Researcher: The target is a DUF222 domain-containing protein from Mycobacteriaceae, possibly just one domain of it: MELPQYPQPIEVASNDRSITVGVNAWGQPTGVQLTEDARRLAGAELAARIKALYEIAKTAALAVHNVEHHRETKTWMPSWPTANHVETLLRGLTF

The starting design is a 64-residue minibinder: MTLEEALKELNRLLYEDNEAWNEYRENAESASKEEREEWERELDEIDDKIKDAAKEVLKLFRQQ

In silico complex, binder last:
């Protein structure tokens, strides 16, 4: 996904779009949305998928702050996520 | 319980899980074996609650 340039709410959806997780600009969870396709999942599988999507959404929200920091200071916060971290998590998403 | 209430509970548990993991990561290196085991039990309990909350969400979702 292409990261926003400024802190803002972020949503991340599974590849089949059956689950969407939202976070605020600081990566705190704001909601979960399901489509009909999610009805066929076992509860344990749904829980695992939601947690994985939340981790990506939180990582993205925090990475946007790092992008903003770099724009303002020309330096990166080294302990904070980057766009590459978000891309890696998305590439590892198997649902 | 309504679907909206179940989704809010699931969201609350996700927040609790994240906070508990942050605490564990910050303190585990310096913790005693007993302290690490207690944190791990807490994390397992939250994970079980998340699984149960997801089951309730699916149950309510299927009833609509």
């Amino acid at each position: 996904m292409e990261l926003p340039q400024y802190p803002q709410p972020i949503e991340v959806a599974s590849n089949d779009r059956s689950i969407t997780v939202g976070v605020n600009a600081w990566g705190q969870p704001t909601g979960v949305q399901l489509t009909e396709d999610a009805r066929r999942l076992a509860g344990a599988e749904l829980a695992a998928r939601i947690k994985a999507l939340y981790e990506i959404a939180k990582t993205a929200a925090l990475a946007v702050h790092n992008v903003e920091h770099h724009r303002e200071t020309k330096t990166w916060m080294p302990s904070w996520p980057t766009a590459n971290h978000v891309e890696t998590l998305l590439r590892g998403l198997t649902f | 319980m309504t679907l909206e209430e179940a989704l809010k509970e699931l969201n609350r548990l996700l927040y609790e899980d994240n906070e508990a993991w942050n605490e564990y990561r910050e303190n585990a290196e310096s913790a005693s074996k007993e302290e690490r085991e207690e944190w791990e039990r807490e994390l397992d309990e939250i994970d079980d609650k998340i699984k149960d909350a997801a089951k309730e969400v699916l149950k309510l979702f299927r009833q609509q």

Where do they meet?

Modeller: The binder's two helices lie across a target loop and strand running from Gln28 to Leu34, the stretch around Arg39, and a helix bearing Leu46, Ile50, Lys51, Tyr54 and Lys58. All structures and effects of changes here are inferred from computer predictions, not measured. Each candidate is compared with the running best, and only improvements carry forward.

Researcher: What does N18S/W21Q/R25M do in the binder's first helix?

Modeller: It is predicted to stabilize the complex and becomes the running best. Ser18 keeps Asn18's hydrogen bond to target Lys58 and adds one to target Tyr54. Losing Arg25 removes a positive charge near that lysine, which now also bonds to binder Asn22. Either effect could help, while position 21 has no lasting contact before or after.

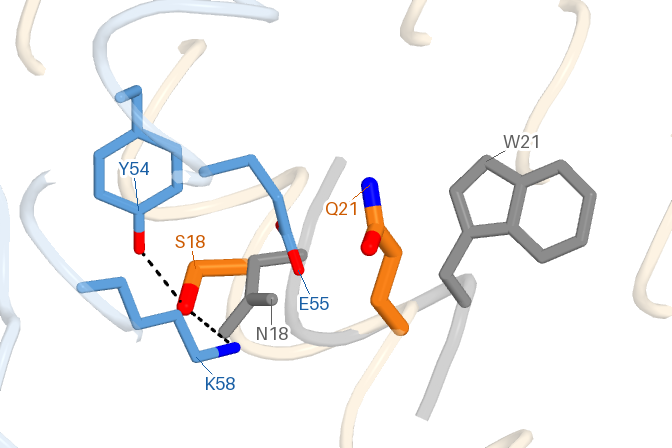
N18S and W21Q near target Tyr54 and Lys58, with old side chains gray, new ones orange and target residues blue. These views use one predicted model apiece and draw its polar contacts as dashes; the text follows the consensus of the predictions, so the two can differ.

Researcher: And N11A/A54Q/R62P, across both helices?

Modeller: Computed binding goes down sharply, and the binder cannot be placed reliably. Asn11 hydrogen-bonds to the target backbone at Pro29 and Gly31, as Arg62 does at Arg39 and Leu41, while Ala54 nestles against target Leu46 and Ala47. Lost bonds, crowding by glutamine or helix distortion by proline could each contribute.

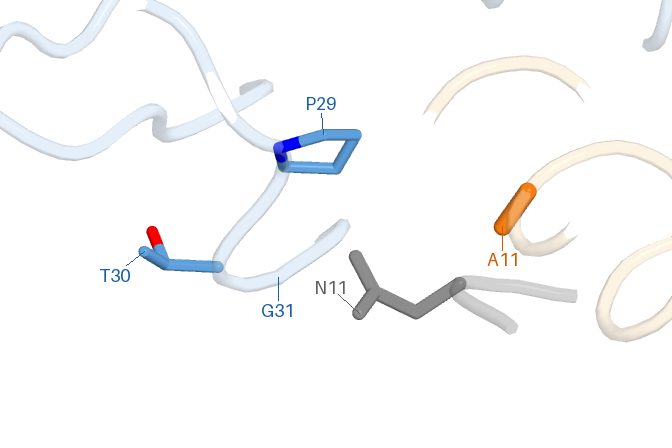
N11A beside target Pro29, Thr30 and Gly31.

Researcher: What about L14W/D47W, a tryptophan in each helix?

Modeller: The pair is predicted to destabilize the complex greatly, leaving its arrangement uncertain. Leu14 fits against target Pro29 and Ile50, where tryptophan may be too large. The other change removes Asp47's salt bridge to target Lys51.

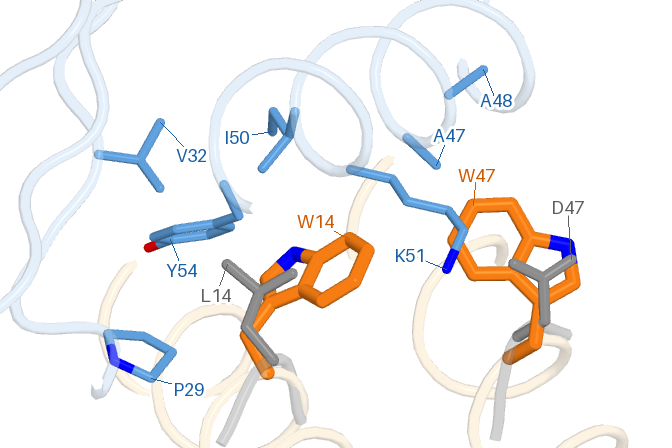
L14W and D47W with target Pro29, Ile50 and Lys51.

Researcher: How does Y15E/F61A/R62K fare?

Modeller: Computed binding falls steeply, with no dependable placement. The changes strip Tyr15's ring from target Gln28 and Pro29, and Phe61's from target Leu34, Thr35 and Arg39. Lysine keeps Arg62's charge but may not reproduce its hydrogen bonds.

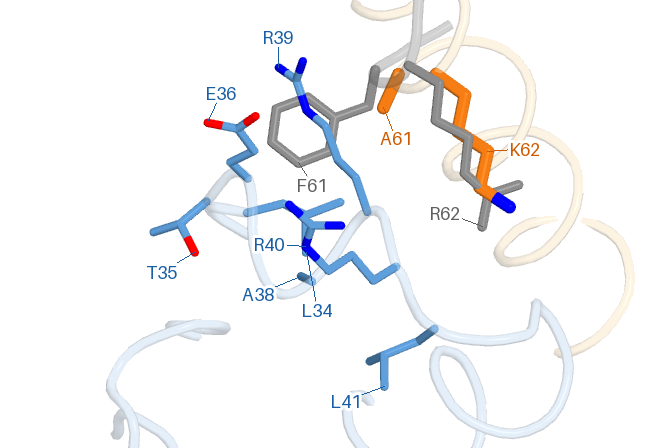
F61A and R62K near target Leu34, Arg39 and Leu41.

Researcher: And L10F/Q21E/F61M?

Modeller: This candidate is predicted to destabilize the complex. Phe10 reaches target Val32 and Ile50, where Leu10 only grazes the latter, and Glu21 brushes target Lys51. Met61 retains target Leu34 and Arg39 but loses Thr35, and binder Arg62 stops resting against that arginine. These mixed shifts single out no cause.

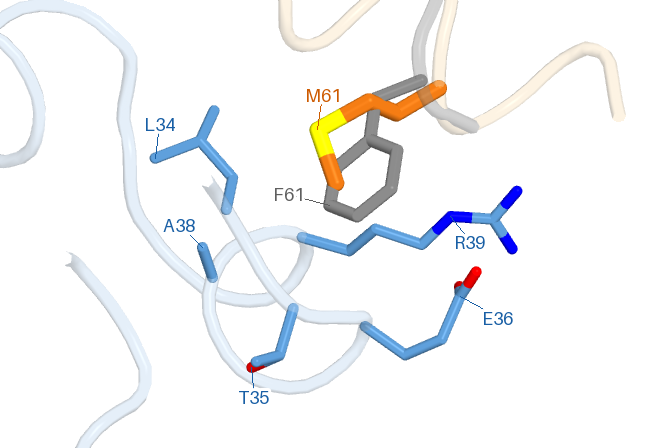
F61M beside target Leu34, Thr35 and Arg39.

Researcher: What does F61D do alone?

Modeller: Computed binding goes far down, and no trustworthy arrangement emerges. Near the end of the second helix, Phe61 covers a patch that includes target Leu34. A short, charged aspartate probably covers it poorly, even with target Arg39 nearby.

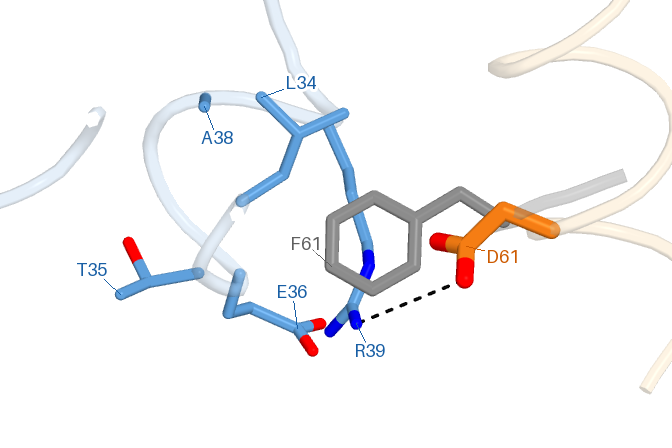
F61D with target Leu34, Glu36 and Arg39.

Researcher: And L7G, early in the first helix?

Modeller: It is predicted to destabilize the complex. Leu7 only skims target Val32, yet with glycine there, Asn11 loses its bonds to the target backbone and Leu14 loses target Pro29. Glycine may loosen the helix that positions them, so a residue can matter beyond its own contacts.

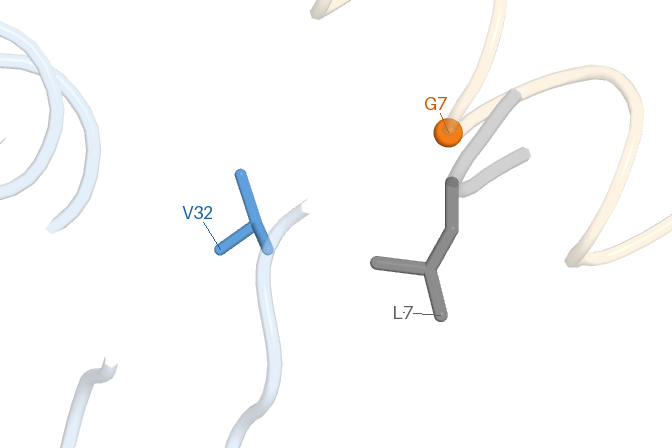
L7G near target Val32.

Researcher: What happens with Y15Q/E19K/N22I, further along?

Modeller: Computed binding goes down. Gln15 trades tyrosine's hydrogen bond to target Gln28 for one to the backbone of target Pro29, and Asn11 again loses its bonds. Lys19 gives up a faint contact with target Gln28, and Ile22 cannot keep asparagine's bond to target Lys58. The disrupted polar network is a plausible cause.

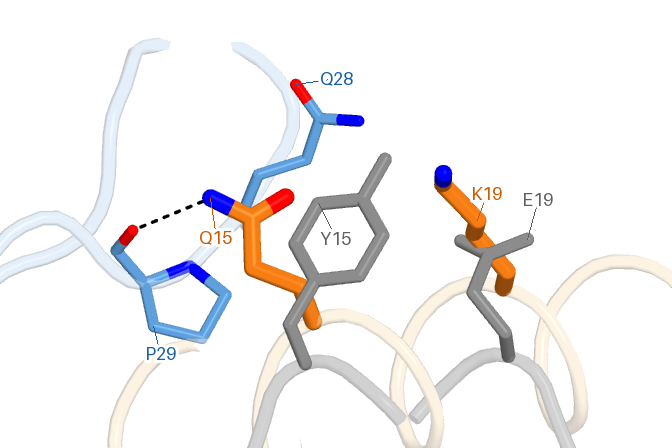
Y15Q and E19K beside target Gln28 and Pro29.

Researcher: And D47W by itself?

Modeller: It is predicted to destabilize the complex. Tryptophan lies against target Ala47, Ala48 and Lys51, but that apparently does not repay the lost salt bridge. The drop is smaller than with L14W/D47W, suggesting that Trp14 adds harm in that pair.

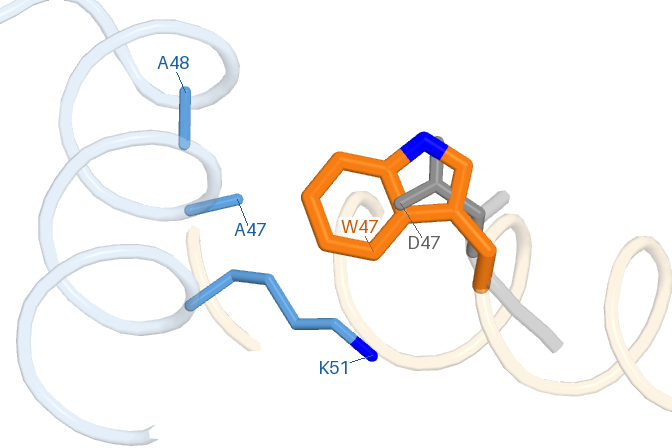
D47W with target Ala47, Ala48 and Lys51.

Researcher: What about D17E/K51E, one in each helix?

Modeller: Computed binding goes up, making this the running best. Asp17 scarcely reaches target Lys51, whereas the longer Glu17 forms a salt bridge with it. The binder's own position 51 shifts its contact from target Ala47 to Ala44. Both the extra reach and the more negative charge may suit this lysine-bearing target helix.

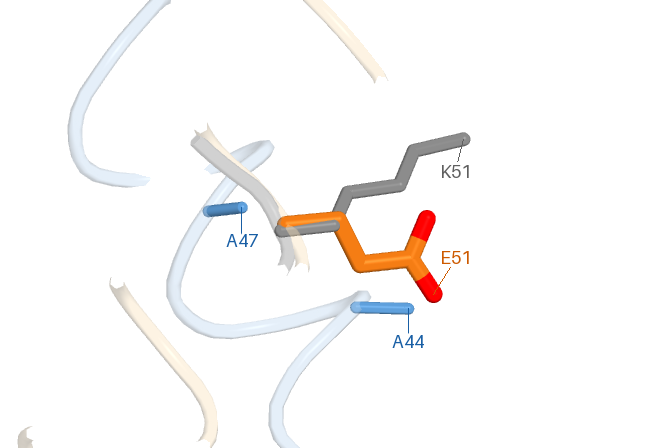
Binder change K51E near target Ala44 and Ala47.

Researcher: And A28G?

Modeller: Computed binding is essentially unchanged, so Ala28 stays. Neither residue makes a lasting target contact from this far end of the first helix, which may be why glycine is tolerated.

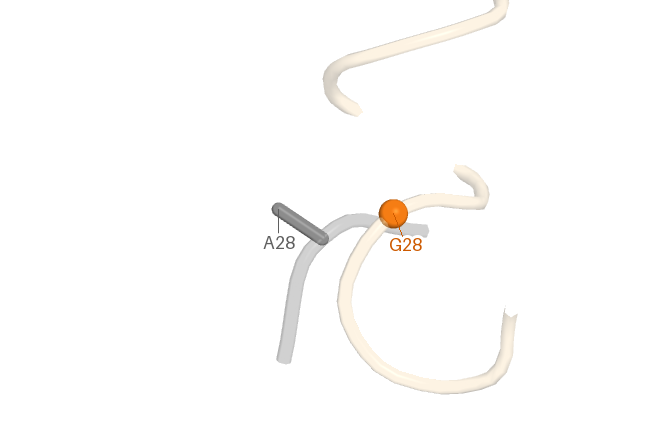
A28G, with no target residue close enough to draw.

Researcher: How does F61L fare?

Modeller: It is predicted to stabilize the complex greatly and joins the running best. Leucine keeps target Leu34 and Arg39 and exchanges Thr35 for Ala38, though the backbone hydrogen bond to that arginine goes. Elsewhere, Leu7 settles against target Val32 and Leu34, and Asn11 adds a bond to the backbone of target Thr30. A compact, branched hydrophobic group may seat the binder better than a ring or a flexible methionine, while covering surface that alanine and aspartate cannot.

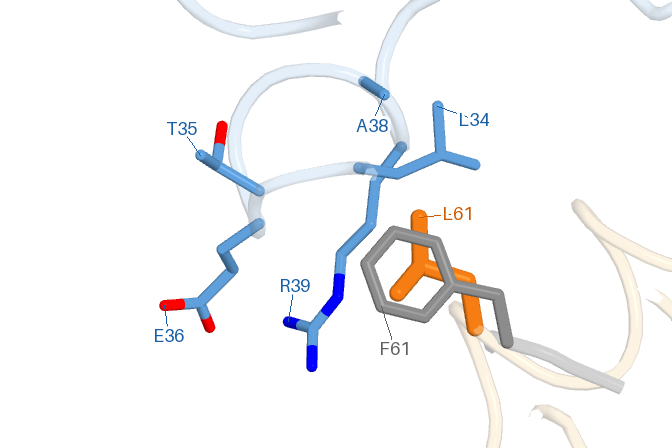
F61L beside target Leu34, Ala38 and Arg39.

Researcher: And I50V/V57F in the second helix?

Modeller: Computed binding drops sharply, with no reliable placement. Binder Ile50 lightly touches target Ala47 and Lys51, and Val57 just reaches target Leu34 and Leu46. Such faint contacts explain little, though phenylalanine might crowd the interface.

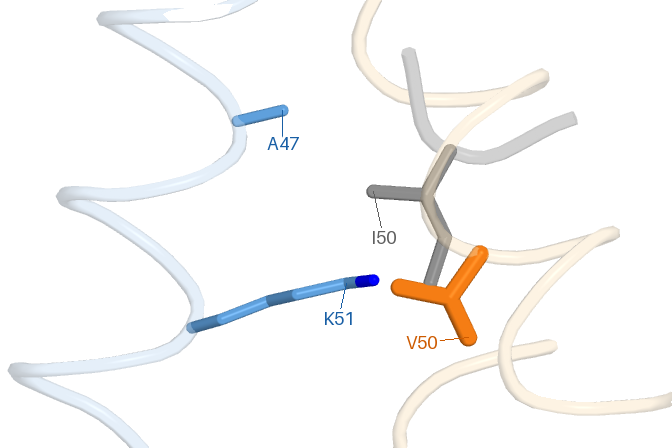
I50V near target Ala47 and Lys51.

Researcher: What does L7Y/N11Y/L14F do?

Modeller: It is predicted to destabilize the complex severely, leaving the binder's position unresolved. Leu7, Asn11 and Leu14 lie closely along the target's loop and strand. Aromatic rings may not fit there, and tyrosine lacks the amide through which Asn11 bonds to the target backbone.

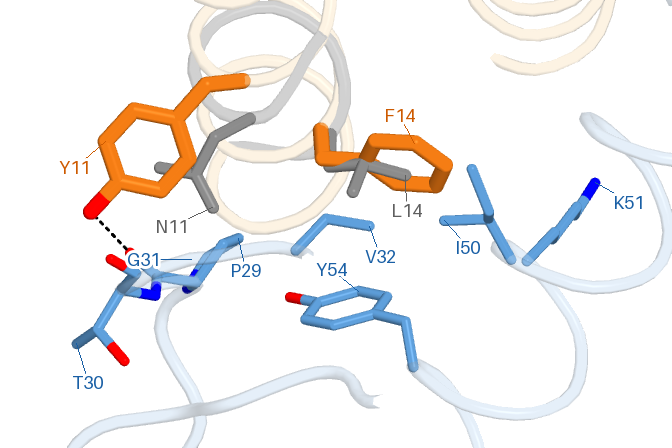
L14F and N11Y with target Pro29, Thr30, Gly31 and Ile50.

Researcher: And Y15W?

Modeller: Computed binding holds about level, and Tyr15 stays. Tryptophan loses the hydrogen bond to target Gln28 but still lies against it and target Pro29, suggesting that ring contact matters more than that bond.

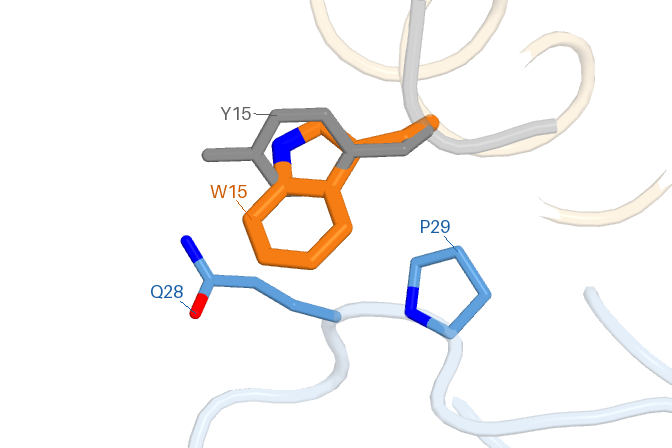
Y15W beside target Gln28 and Pro29.

Researcher: What about L3Y/L10M/N22E, along the first helix?

Modeller: This candidate is predicted to stabilize the complex and becomes the running best. Glu22 forms a salt bridge with target Lys58, which Asn22 by now only grazes. Met10 keeps leucine's contact with target Ile50, and Tyr3 gains a light touch on target Leu34. The charge pair is an appealing explanation, but it is not isolated.

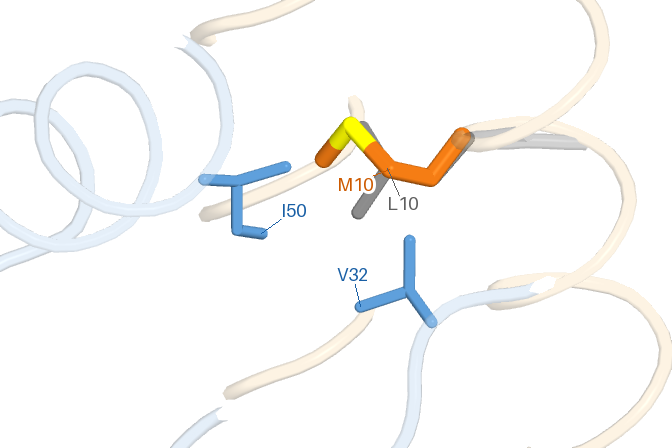
L10M near target Val32 and Ile50.

Researcher: And Y15W on this background?

Modeller: Predicted stability hardly moves, so the change is not kept. Tryptophan again covers target Gln28 and Pro29 without tyrosine's hydrogen bond.

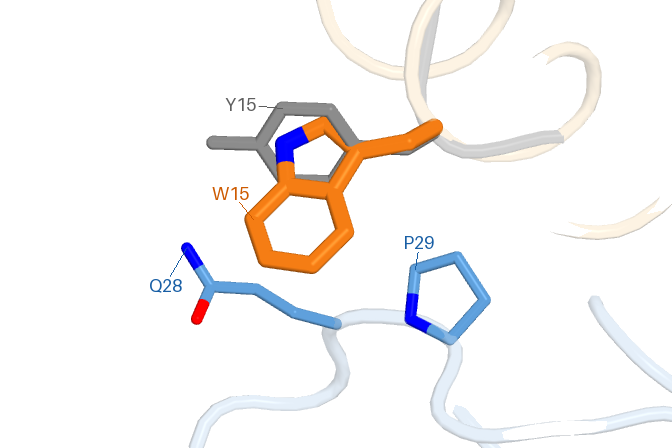
Y15W with target Gln28 and Pro29.

Researcher: How about Y3L/M10L/E51H?

Modeller: Computed binding goes down a long way. Leu3 loses the touch on target Leu34, Leu10 only skims target Ile50, and His51 still meets target Ala44 but lacks glutamate's charge. Binder Ile50 and Ala54 also lose target Lys51 and Gly43, respectively. Since Glu22 remains, at least one of Tyr3, Met10 and Glu51 appears to matter.

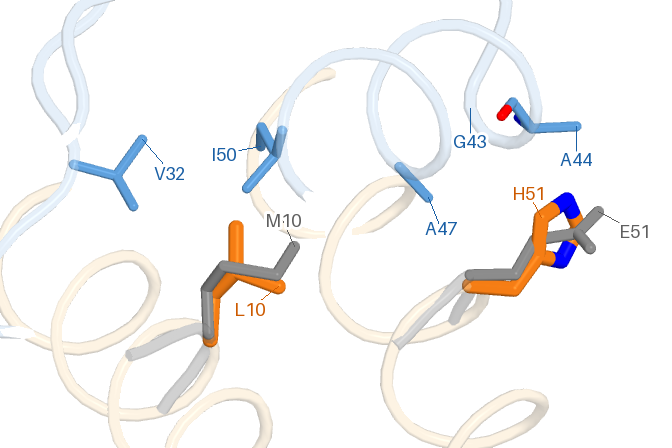
E51H and M10L near target Ala44 and Ile50.

Researcher: And Y15W/E22D?

Modeller: Computed binding stays about the same, and the running best stands. Trp15 keeps a ring against target Gln28 and Pro29, and the shorter Asp22 still forms the salt bridge to target Lys58.

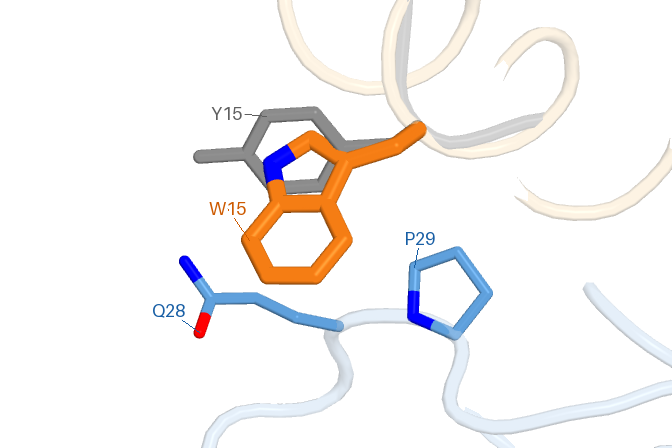
Y15W next to target Gln28 and Pro29.

Researcher: Which design is best overall?

Modeller: It carries L3Y/L10M/D17E/N18S/W21Q/N22E/R25M/K51E/F61L, with a confidently modelled interface and computed binding far above the start: MTYEEALKEMNRLLYEESEAQEEYMENAESASKEEREEWERELDEIDDKIEDAAKEVLKLLRQQ

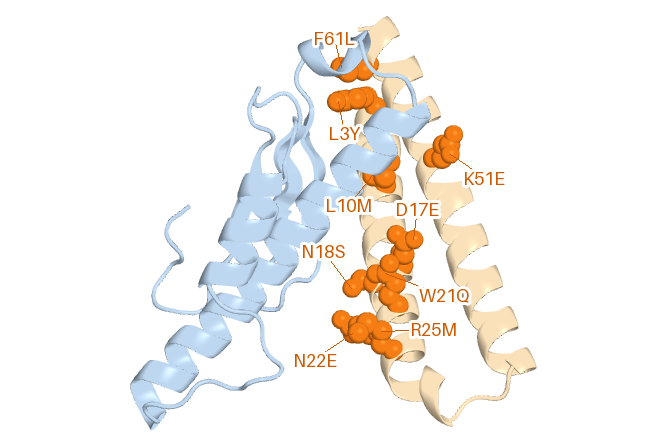
The final complex, with the target pale blue, the binder pale orange and side chains that differ from the start as orange spheres.

Researcher: What does this target want from a binder?

Modeller: The predictions favor moderately sized hydrophobic side chains, most clearly Leu61 against target Leu34, Ala38 and Arg39. Binder Leu7, Met10 and Leu14 together cover target Pro29, Val32 and Ile50, while small Ala54 and Leu58 meet target Leu46. Position 15 accepts tyrosine or tryptophan.

Around these, they favor Asn11 and Arg62 bonding to the target backbone, and Ser18 bonding to target Tyr54 and Lys58. Acids suit the target's lysines: Glu17 and Asp47 for Lys51, and either acid at 22 for Lys58.

They disfavor glycine at 7, aspartate at 61 and trading the salt bridge at 47 for bulk. Aromatic rings at 7, 10, 11, 14 or 57 and proline at 62 also look risky, though that evidence comes only from combined changes.